The target is the regulatory protein RecX from Anaerococcus.

Target sequence: MIIENIEYSDKYNLIRLTISKERFYVDYDLYYENGFELEKEIDFPIYKKILANDEFNRAKNFALNKISFSQKSTYEIRQKLKDQKFSADVIEKIISYLDSYGFLDDEAYVKAYIRDKDEISSWSRGKIKYMLRQKHIDENLIEDNLCLISDEREAEKAGFFADKKVKNDYSYENRAKVFRHLAGKGFDIDIINQVLNERFS

Starting nanobody, numbered sequentially along the chain: EVQLVESGGGLVQPGRSLTLSCAASGFTMSGQLVGWYRQAPGKQRELVAAIRRRGISYADSVKGRFTISRDNAKNSIYLQMNSLRPEDTALYYCAALEEGRFARLYWGQGTQVTVSS

Computed backbone of the complex, before any changes:
């Protein structure tokens, strides 16, 4: 196998090699370590290094673009890389790379998620827990951070939604309607009963 | 050539304020992921604050005390650090992601912040 073309890109810190009419993107370290040049014969071990480095660079670009859009959990990045058919070895190298630079921190992700959903979206602990489980977050991490939302705060959120739903109808029929509304938002039964007893007493 | 140059670090007493700045050259920050990261001795690098395409992220330990901002005209980002604590002591790095055919992550050399009596 022979290097047919070399194109440098200092902007991307990558070198494009053309071998057997196919294009591969390698970093400068691999380039200088192997002394790549036009018409150089590439043996199979070196070719495998080129393939692995090209895959790593493509996976890194994909992962960085996903993280640039919004904060991601480790599981989300791993799944997105798997969906693109990157090899397991490359995926774990990308995870390690992102972790080493602070782009992955699942506890920070969970804390930010809980704070946003509690404070901005007024989600119940139950709804937040369900959604974090759907993101495959470690259960202990979820529980350790959700327990910091007090029952008083839960009752405050449930009361806000109850007050909007009551509309000055204090009948038994409407109490049941408001109960179902709060249960549908994922509030604990004890919280719901406390909030309704205060309003429908 | 892309360069990120941090400034504004130093030694300060607890409860005081500092403003870090990071100027970019060879790279336009507008519309890109930009942010501040820090590394304390013996610890991993961690996010402090970042401006992403979909929102601003803060580490929980700094929320309410630190504010990230971007001035596109000066191609710069800033970190206003109020109510500084000894645990904020770290080397603070500016980071930027340049989008293109291949995304490229740049780091500054860092500016030291030391919070001590």
């Amino acid at each position: 196998m022979i290097i047919e073309n070399i194109e440098y890109s200092d902007k991307y810190n990558l070198i494009r090699l053309t071998i057997s009419k196919e294009r591969f993107y390698v970093d400068y370290d691999l380039y200088y370590e192997n002394g790549f040049e036009l018409e150089k014969e590439i043996d199979f071990p070196i070719y495998k290094k080129i393939l692995a480095n090209d895959e790593f660079n493509r996976a890194k670009n994909f992962a960085l673009n996903k993280i640039s859009f919004s904060q991601k959990s480790t599981y989300e990045i791993r799944q997105k890389l798997k969906d693109q058919k990157f090899s397991a070895d490359v995926i774990e190298k990308i995870i390690s790379y992102l972790d080493s630079y602070g782009f992955l921190d699942d506890e920070a992700y969970v804390k930010a998620y809980i704070r946003d959903k509690d404070e901005i979206s007024s989600w119940s602990r139950g709804k937040i827990k369900y959604m974090l489980r759907q993101k495959h977050i470690d259960e202990n991490l979820i529980e350790d951070n959700l327990c910091l939302i007090s029952d008083e705060r839960e009752a405050e959120k449930a009361g806000f939604f109850a007050d909007k739903k009551v509309k000055n109808d204090y009948s038994y029929e409407n109490r049941a309607k408001v109960f179902r509304h709060l249960a549908g938002k994922g509030f604990d039964i004890d919280i719901i009963n406390q909030v309704l007893n205060e309003r429908f007493s | 050539e892309v360069q990120l140059v941090e400034s504004g670090g130093g030694l300060v007493q607890p409860g005081r304020s500092l403003t870090l700045s990071c100027a970019a050259s060879g790279f336009t920050m507008s519309g890109q992921l930009v942010g501040w990261y820090r590394q304390a001795p013996g610890k991993q690098r961690e996010l402090v604050a970042a401006i992403r395409r979909r929102g601003i992220s803060y580490a929980d330990s700094v929320k309410g005390r630190f504010t990230i901002s971007r001035d596109n005209a000066k191609n710069s980002i800033y970190l206003q650090m109020n109510s500084l604590r000894p645990e904020d002591t770290a080397l603070y790095y500016c980071a930027a992601l340049e989008e293109g055919r291949f995304a490229r992550l740049y780091w500054g050399q860092g500016t030291q912040v030391t919070v001590s009596s």

All structures and outcomes here come from computational prediction, and none has been measured in the laboratory.

The predicted interaction between the target and the F102V mutant suffers. The change trades an aromatic ring in the binder's CDR3 for a small branched side chain. Neither this mutant nor its parent, the starting design, can be placed reliably on the target, so contacts cannot explain the loss.

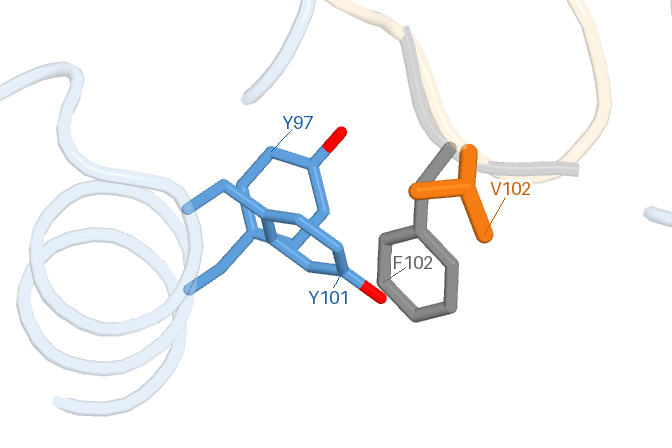
F102V near target Y97 and Y101, with the parent laid onto the mutant's pose, the old side chain gray, the new one orange and target residues blue. In every panel, a dashed line is a polar contact in that particular model; some don't hold up in repeat predictions, and the text doesn't count them.

Swapped into the parent, L33T+R104A probably impairs predicted binding. A CDR1 leucine becomes smaller and more polar, and CDR3 loses a positive charge. The binding mode remains unresolved, and the two effects cannot be separated.

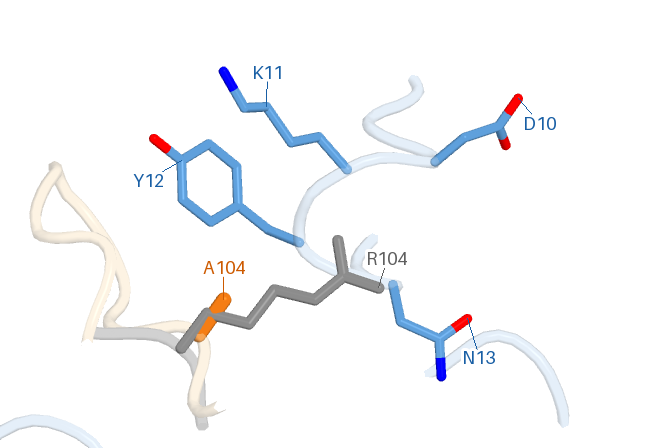
R104A beside target D10, K11, Y12 and N13.

With R52N in place, modelled binding probably falls. Asparagine keeps a hydrogen-bonding group in CDR2 but lacks arginine's reach and charge. Without a dependable pose, it is unclear whether either property matters.

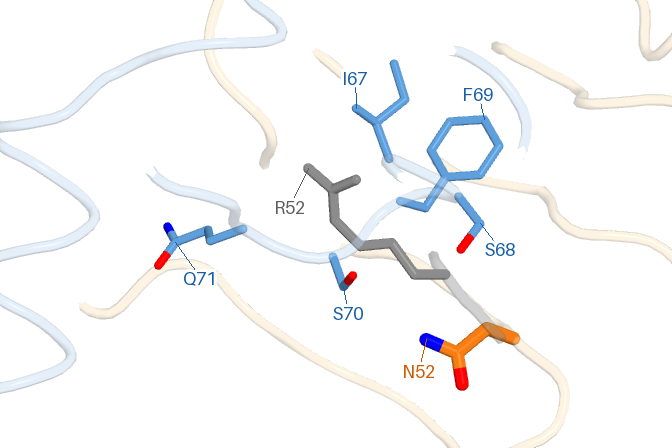
R52N beside the target stretch from I67 to Q71.

The computed interaction weakens for the L33V mutant. Valine keeps this CDR1 position hydrophobic but shortens it, which suggests that reach or shape counts, although the placement is too uncertain to show how.

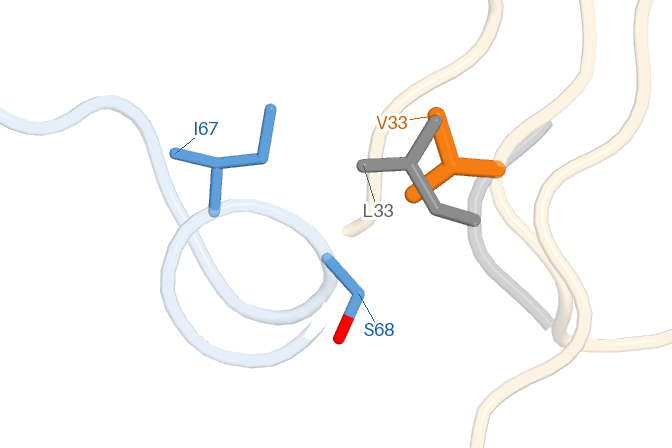
L33V with target I67 and S68.

Introduced into the parent, R52G impairs predicted binding. Glycine removes the side chain and can loosen the CDR2 backbone. There are no trustworthy contacts to compare, but this result and R52N both hint that the arginine is useful.

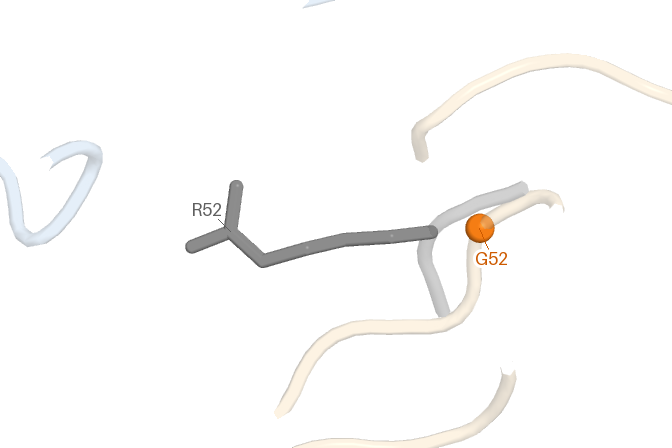
R52G, with the parent laid onto the mutant's pose and no target residue close enough to draw.

With R104P in place, expected binding falls. Proline removes a charge and a backbone hydrogen-bond donor while constraining CDR3. The uncertain pose leaves the cause open, and the starting design remains the parent.

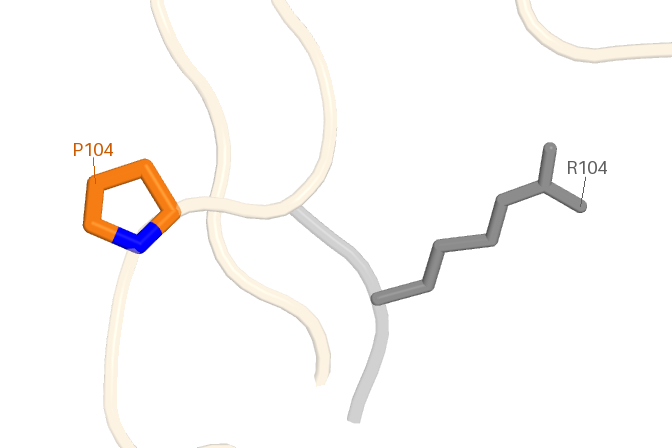
R104P, with the parent overlaid on the mutant's pose and no target residue within drawing range.

The predicted interaction benefits from R101E+R104V, and this mutant becomes the parent. CDR3 sheds two positive charges and gains a negative one, and the binder now adopts a defined pose. Its E101 lies against target Y12, makes backbone hydrogen bonds to target Y12 and N61, and hydrogen-bonds to target Y25. Binder V104 also rests on the Y12 ring. With target K11 and R16 nearby, a less positive loop plausibly suits this surface, though neither change can be credited alone.

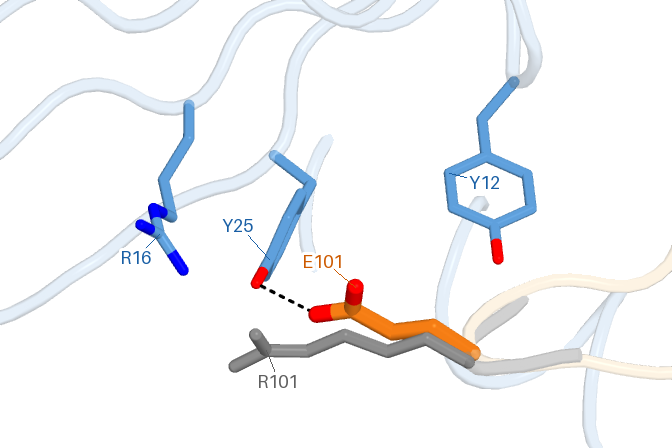
R101E with target Y12, R16 and Y25.

Added to this parent, E98L boosts modelled binding and is carried forward. The CDR3 glutamate forms a salt bridge with target K11, whereas the leucine finds no lasting partner, so the local contacts do not explain the gain. The effect may be indirect, since binder L33 now also reaches target I67.

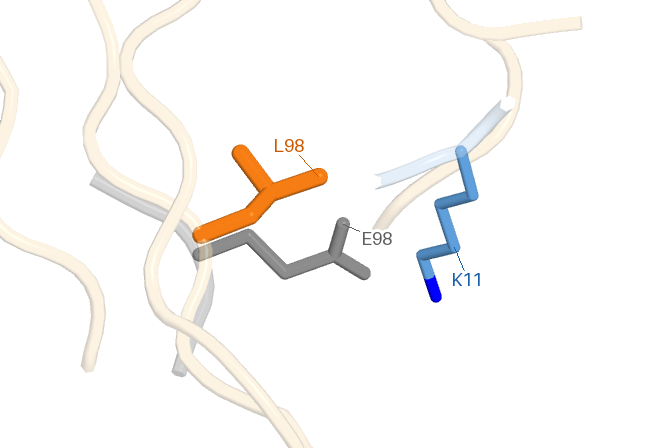
E98L beside target K11.

With L33F in place, predicted binding falls. The parent's leucine fits against target I67, S68 and F103, and the ring keeps only the latter two. Although binder F102 gains target N57, binder Y37 and L47 lose their packing against target Y101 and G102, and binder E99 loses its hydrogen bond to target S68. The bulkier residue may prop this part of the interface open.

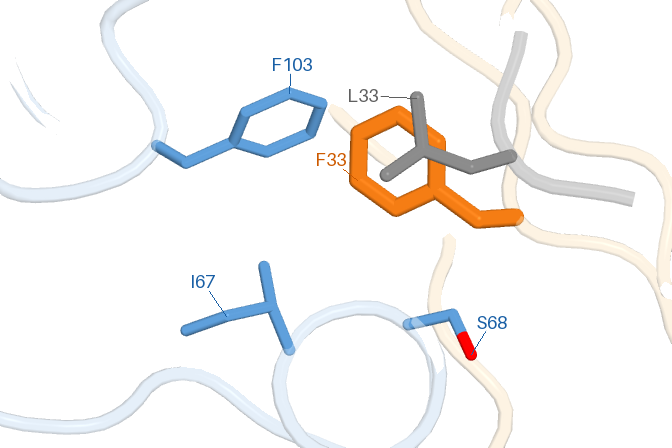
L33F with target I67, S68 and F103.

The computed interaction between the target and the L97I+F102Y mutant suffers. In CDR3, I97 keeps leucine's contact with target L64 and adds I67 and S68. Binder Y102 retains the phenylalanine's target partners, Y12, L14, Y25 and N61, and adds N57 and R58. Other packing appears too, but binder L33 parts from target I67 and F103, and binder Y37 loses its hydrogen bond to the target Y101 backbone. The new contacts apparently fail to make up for those displaced.

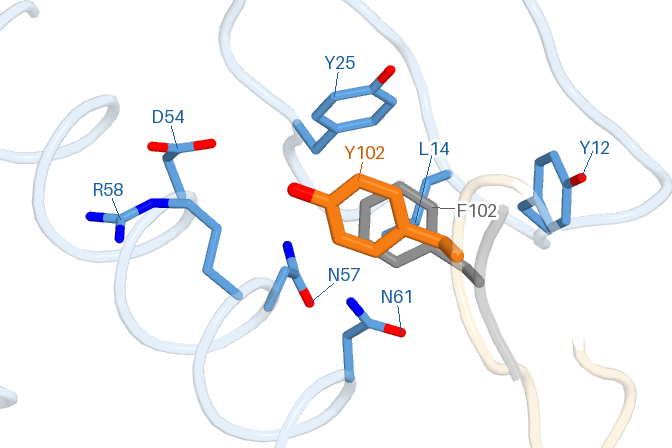
F102Y among target Y12, L14, Y25, N57, R58 and N61.

Swapped into the parent, R52L+F102Y severely impairs predicted binding. Binder R52 hydrogen-bonds to the target I67 backbone and lies along S70 and Q71; leucine cannot make that bond and only grazes the target. The pose shifts, the backbone pairing of binder R53 and R54 with target S68 and F69 breaks, and binder Y102 touches only target Y12. Loss of an arginine anchor would fit the other mutants at position 52, but F102Y may share the responsibility.

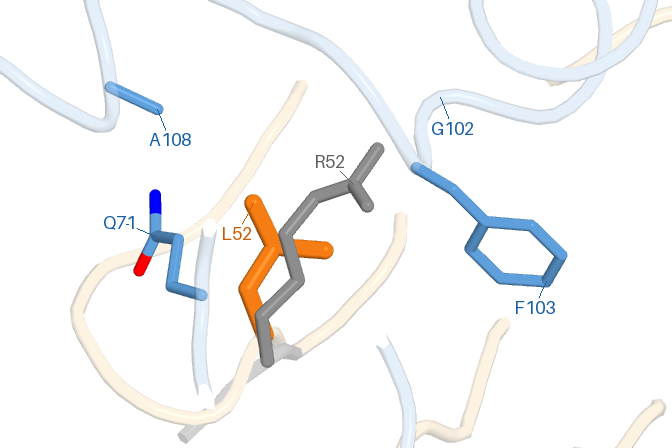
R52L near target Q71, G102, F103 and A108, with the parent laid onto the mutant's pose.

With R54W+L97W in place, expected binding falls sharply. In the parent, CDR2 R54 meets target F69 through both packing and a backbone hydrogen bond, while CDR3 L97 sits against target L64. The mutant has no reliable placement. One or both tryptophans may be too large to fit.

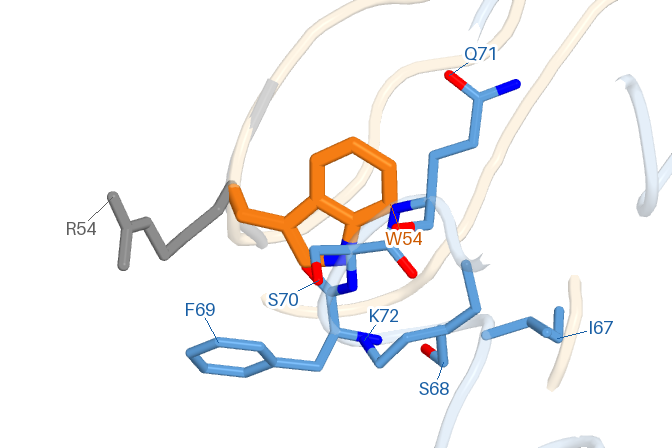
R54W beside target I67 through K72, with the mutant laid onto the parent's pose.

The modelled interaction suffers in the R53Y mutant. Like arginine, the CDR2 tyrosine rests on target F69 and pairs its backbone with target S68 and F69, so these contacts offer no explanation. Farther away, binder D60 loses its salt bridge with target K111, which may contribute.

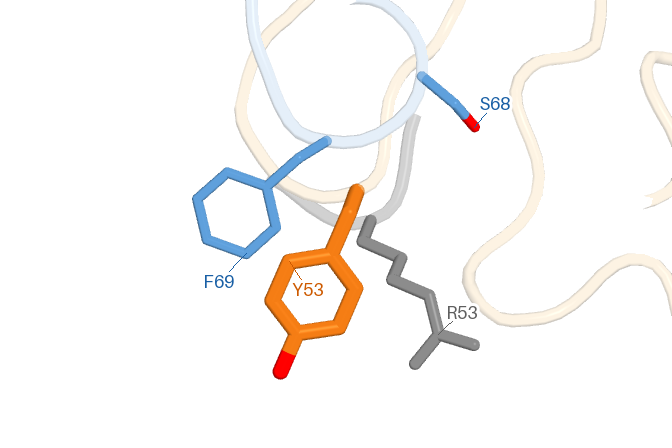
R53Y with target S68 and F69.

Made in the parent, the L33Y change impairs predicted binding. Tyrosine, like phenylalanine, keeps target S68 and F103 but loses I67. Binder framework residues Y37 and L47 again lose contacts with target Y101 and G102, now including the Y37 hydrogen bond. The repetition suggests that an aromatic ring is too bulky here.

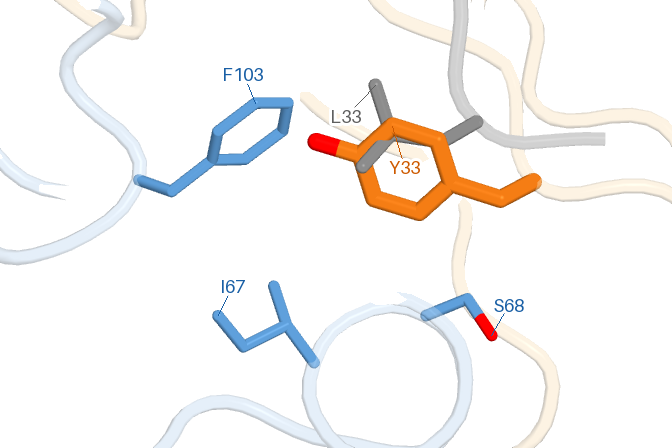
L33Y with target I67, S68 and F103.

With E99L in place, computed binding rises, and the mutant becomes the parent. This CDR3 position exchanges a hydrogen bond to target S68 for packing against target N65 and S68, and binder R52 also gains contact with S68. Leucine may cover this uncharged patch of helix without the cost of stripping water from a carboxylate.

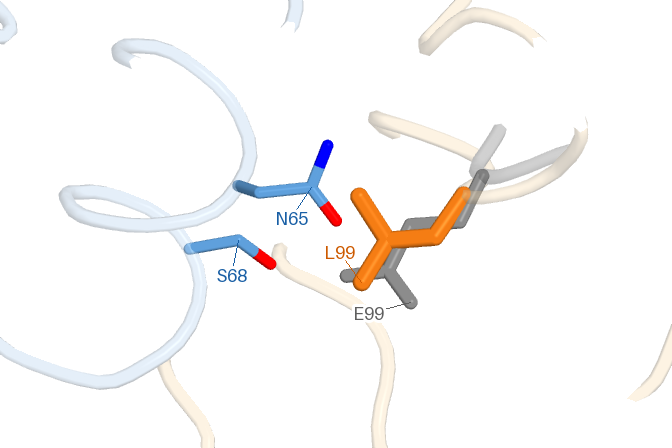
E99L with target N65 and S68.

The predicted interaction suffers greatly in the L97N mutant. The parent's leucine meets target L64, whereas with asparagine the binder no longer settles into a defined pose. The two side chains are broadly similar in shape, so the likely problem is a polar amide facing a hydrophobic surface.

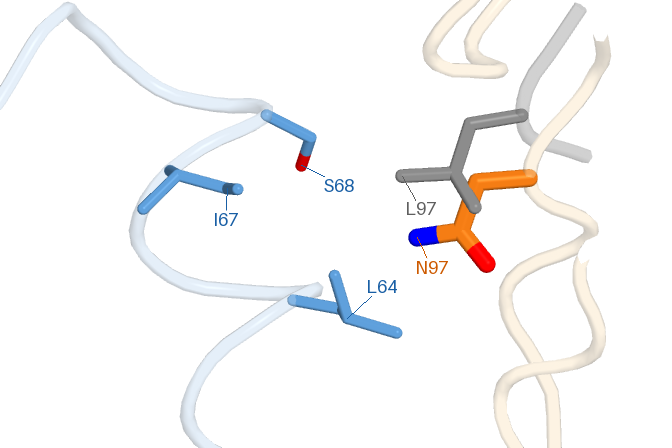
L97N with target L64, I67 and S68.

Swapped into the parent, R53K leaves expected binding about the same and is not carried forward. Lysine preserves the packing against target F69 and the backbone bonds to target S68 and F69. Taken with R53Y, this suggests that either long, positive side chain suits the position better than an aromatic one.

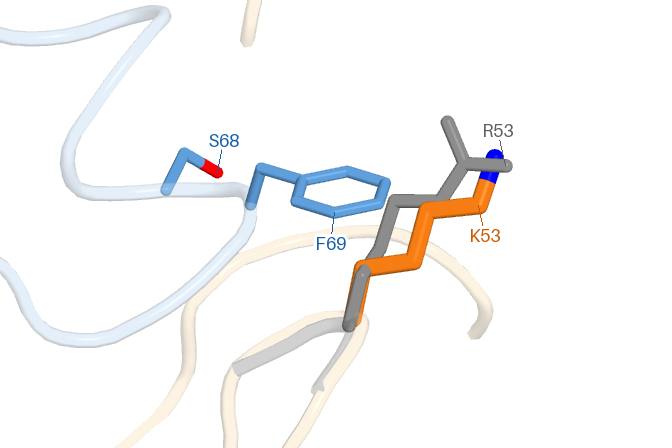
R53K with target S68 and F69.

The best design of the series carries E98L+E99L+R101E+R104V. Its predicted binding is far better than that of the starting design, and its interface is modelled with moderate confidence.

Final sequence: EVQLVESGGGLVQPGRSLTLSCAASGFTMSGQLVGWYRQAPGKQRELVAAIRRRGISYADSVKGRFTISRDNAKNSIYLQMNSLRPEDTALYYCAALLLGEFAVLYWGQGTQVTVSS

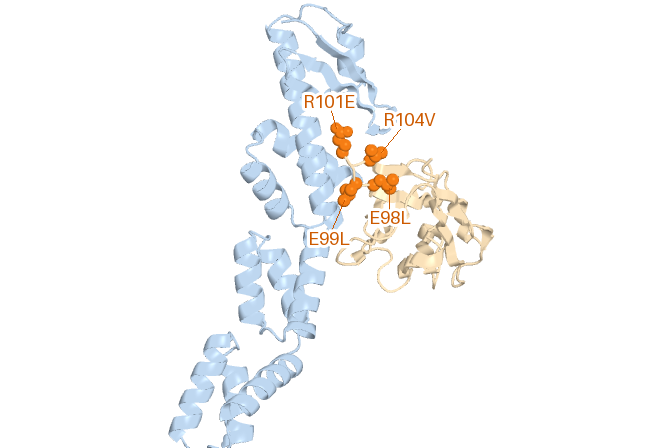
The whole final complex, with the target pale blue, the binder pale orange and side chains that differ from the start as orange spheres.

Against this target, the predictions favor leucines along the helix that bears L64, N65, I67 and S68. Binder L33 fares better than both smaller and aromatic replacements, and L99 better than glutamate. Binder L97 is best kept: asparagine is very costly, and isoleucine and tryptophan each appear in a poorer double mutant. Leucine is also preferred to glutamate at binder position 98, despite having no steady contact.

At the target surface around Y12, Y25 and N61, the favored CDR3 combines E101 and V104, in place of two arginines, with a phenylalanine at 102. In CDR2, the predictions favor R52 for its reach to the target I67 backbone, arginine or lysine at 53, and intact backbone pairing of residues 53 and 54 with target S68 and F69. Binder framework residues Y37, L47, D60 and W107 complete the modelled interface at target Y101, G102 and K111, though none is varied. The changes to avoid are those that put bulky rings or polar groups at binder positions 33 and 97, shorten R52, or gain new contacts at the expense of these.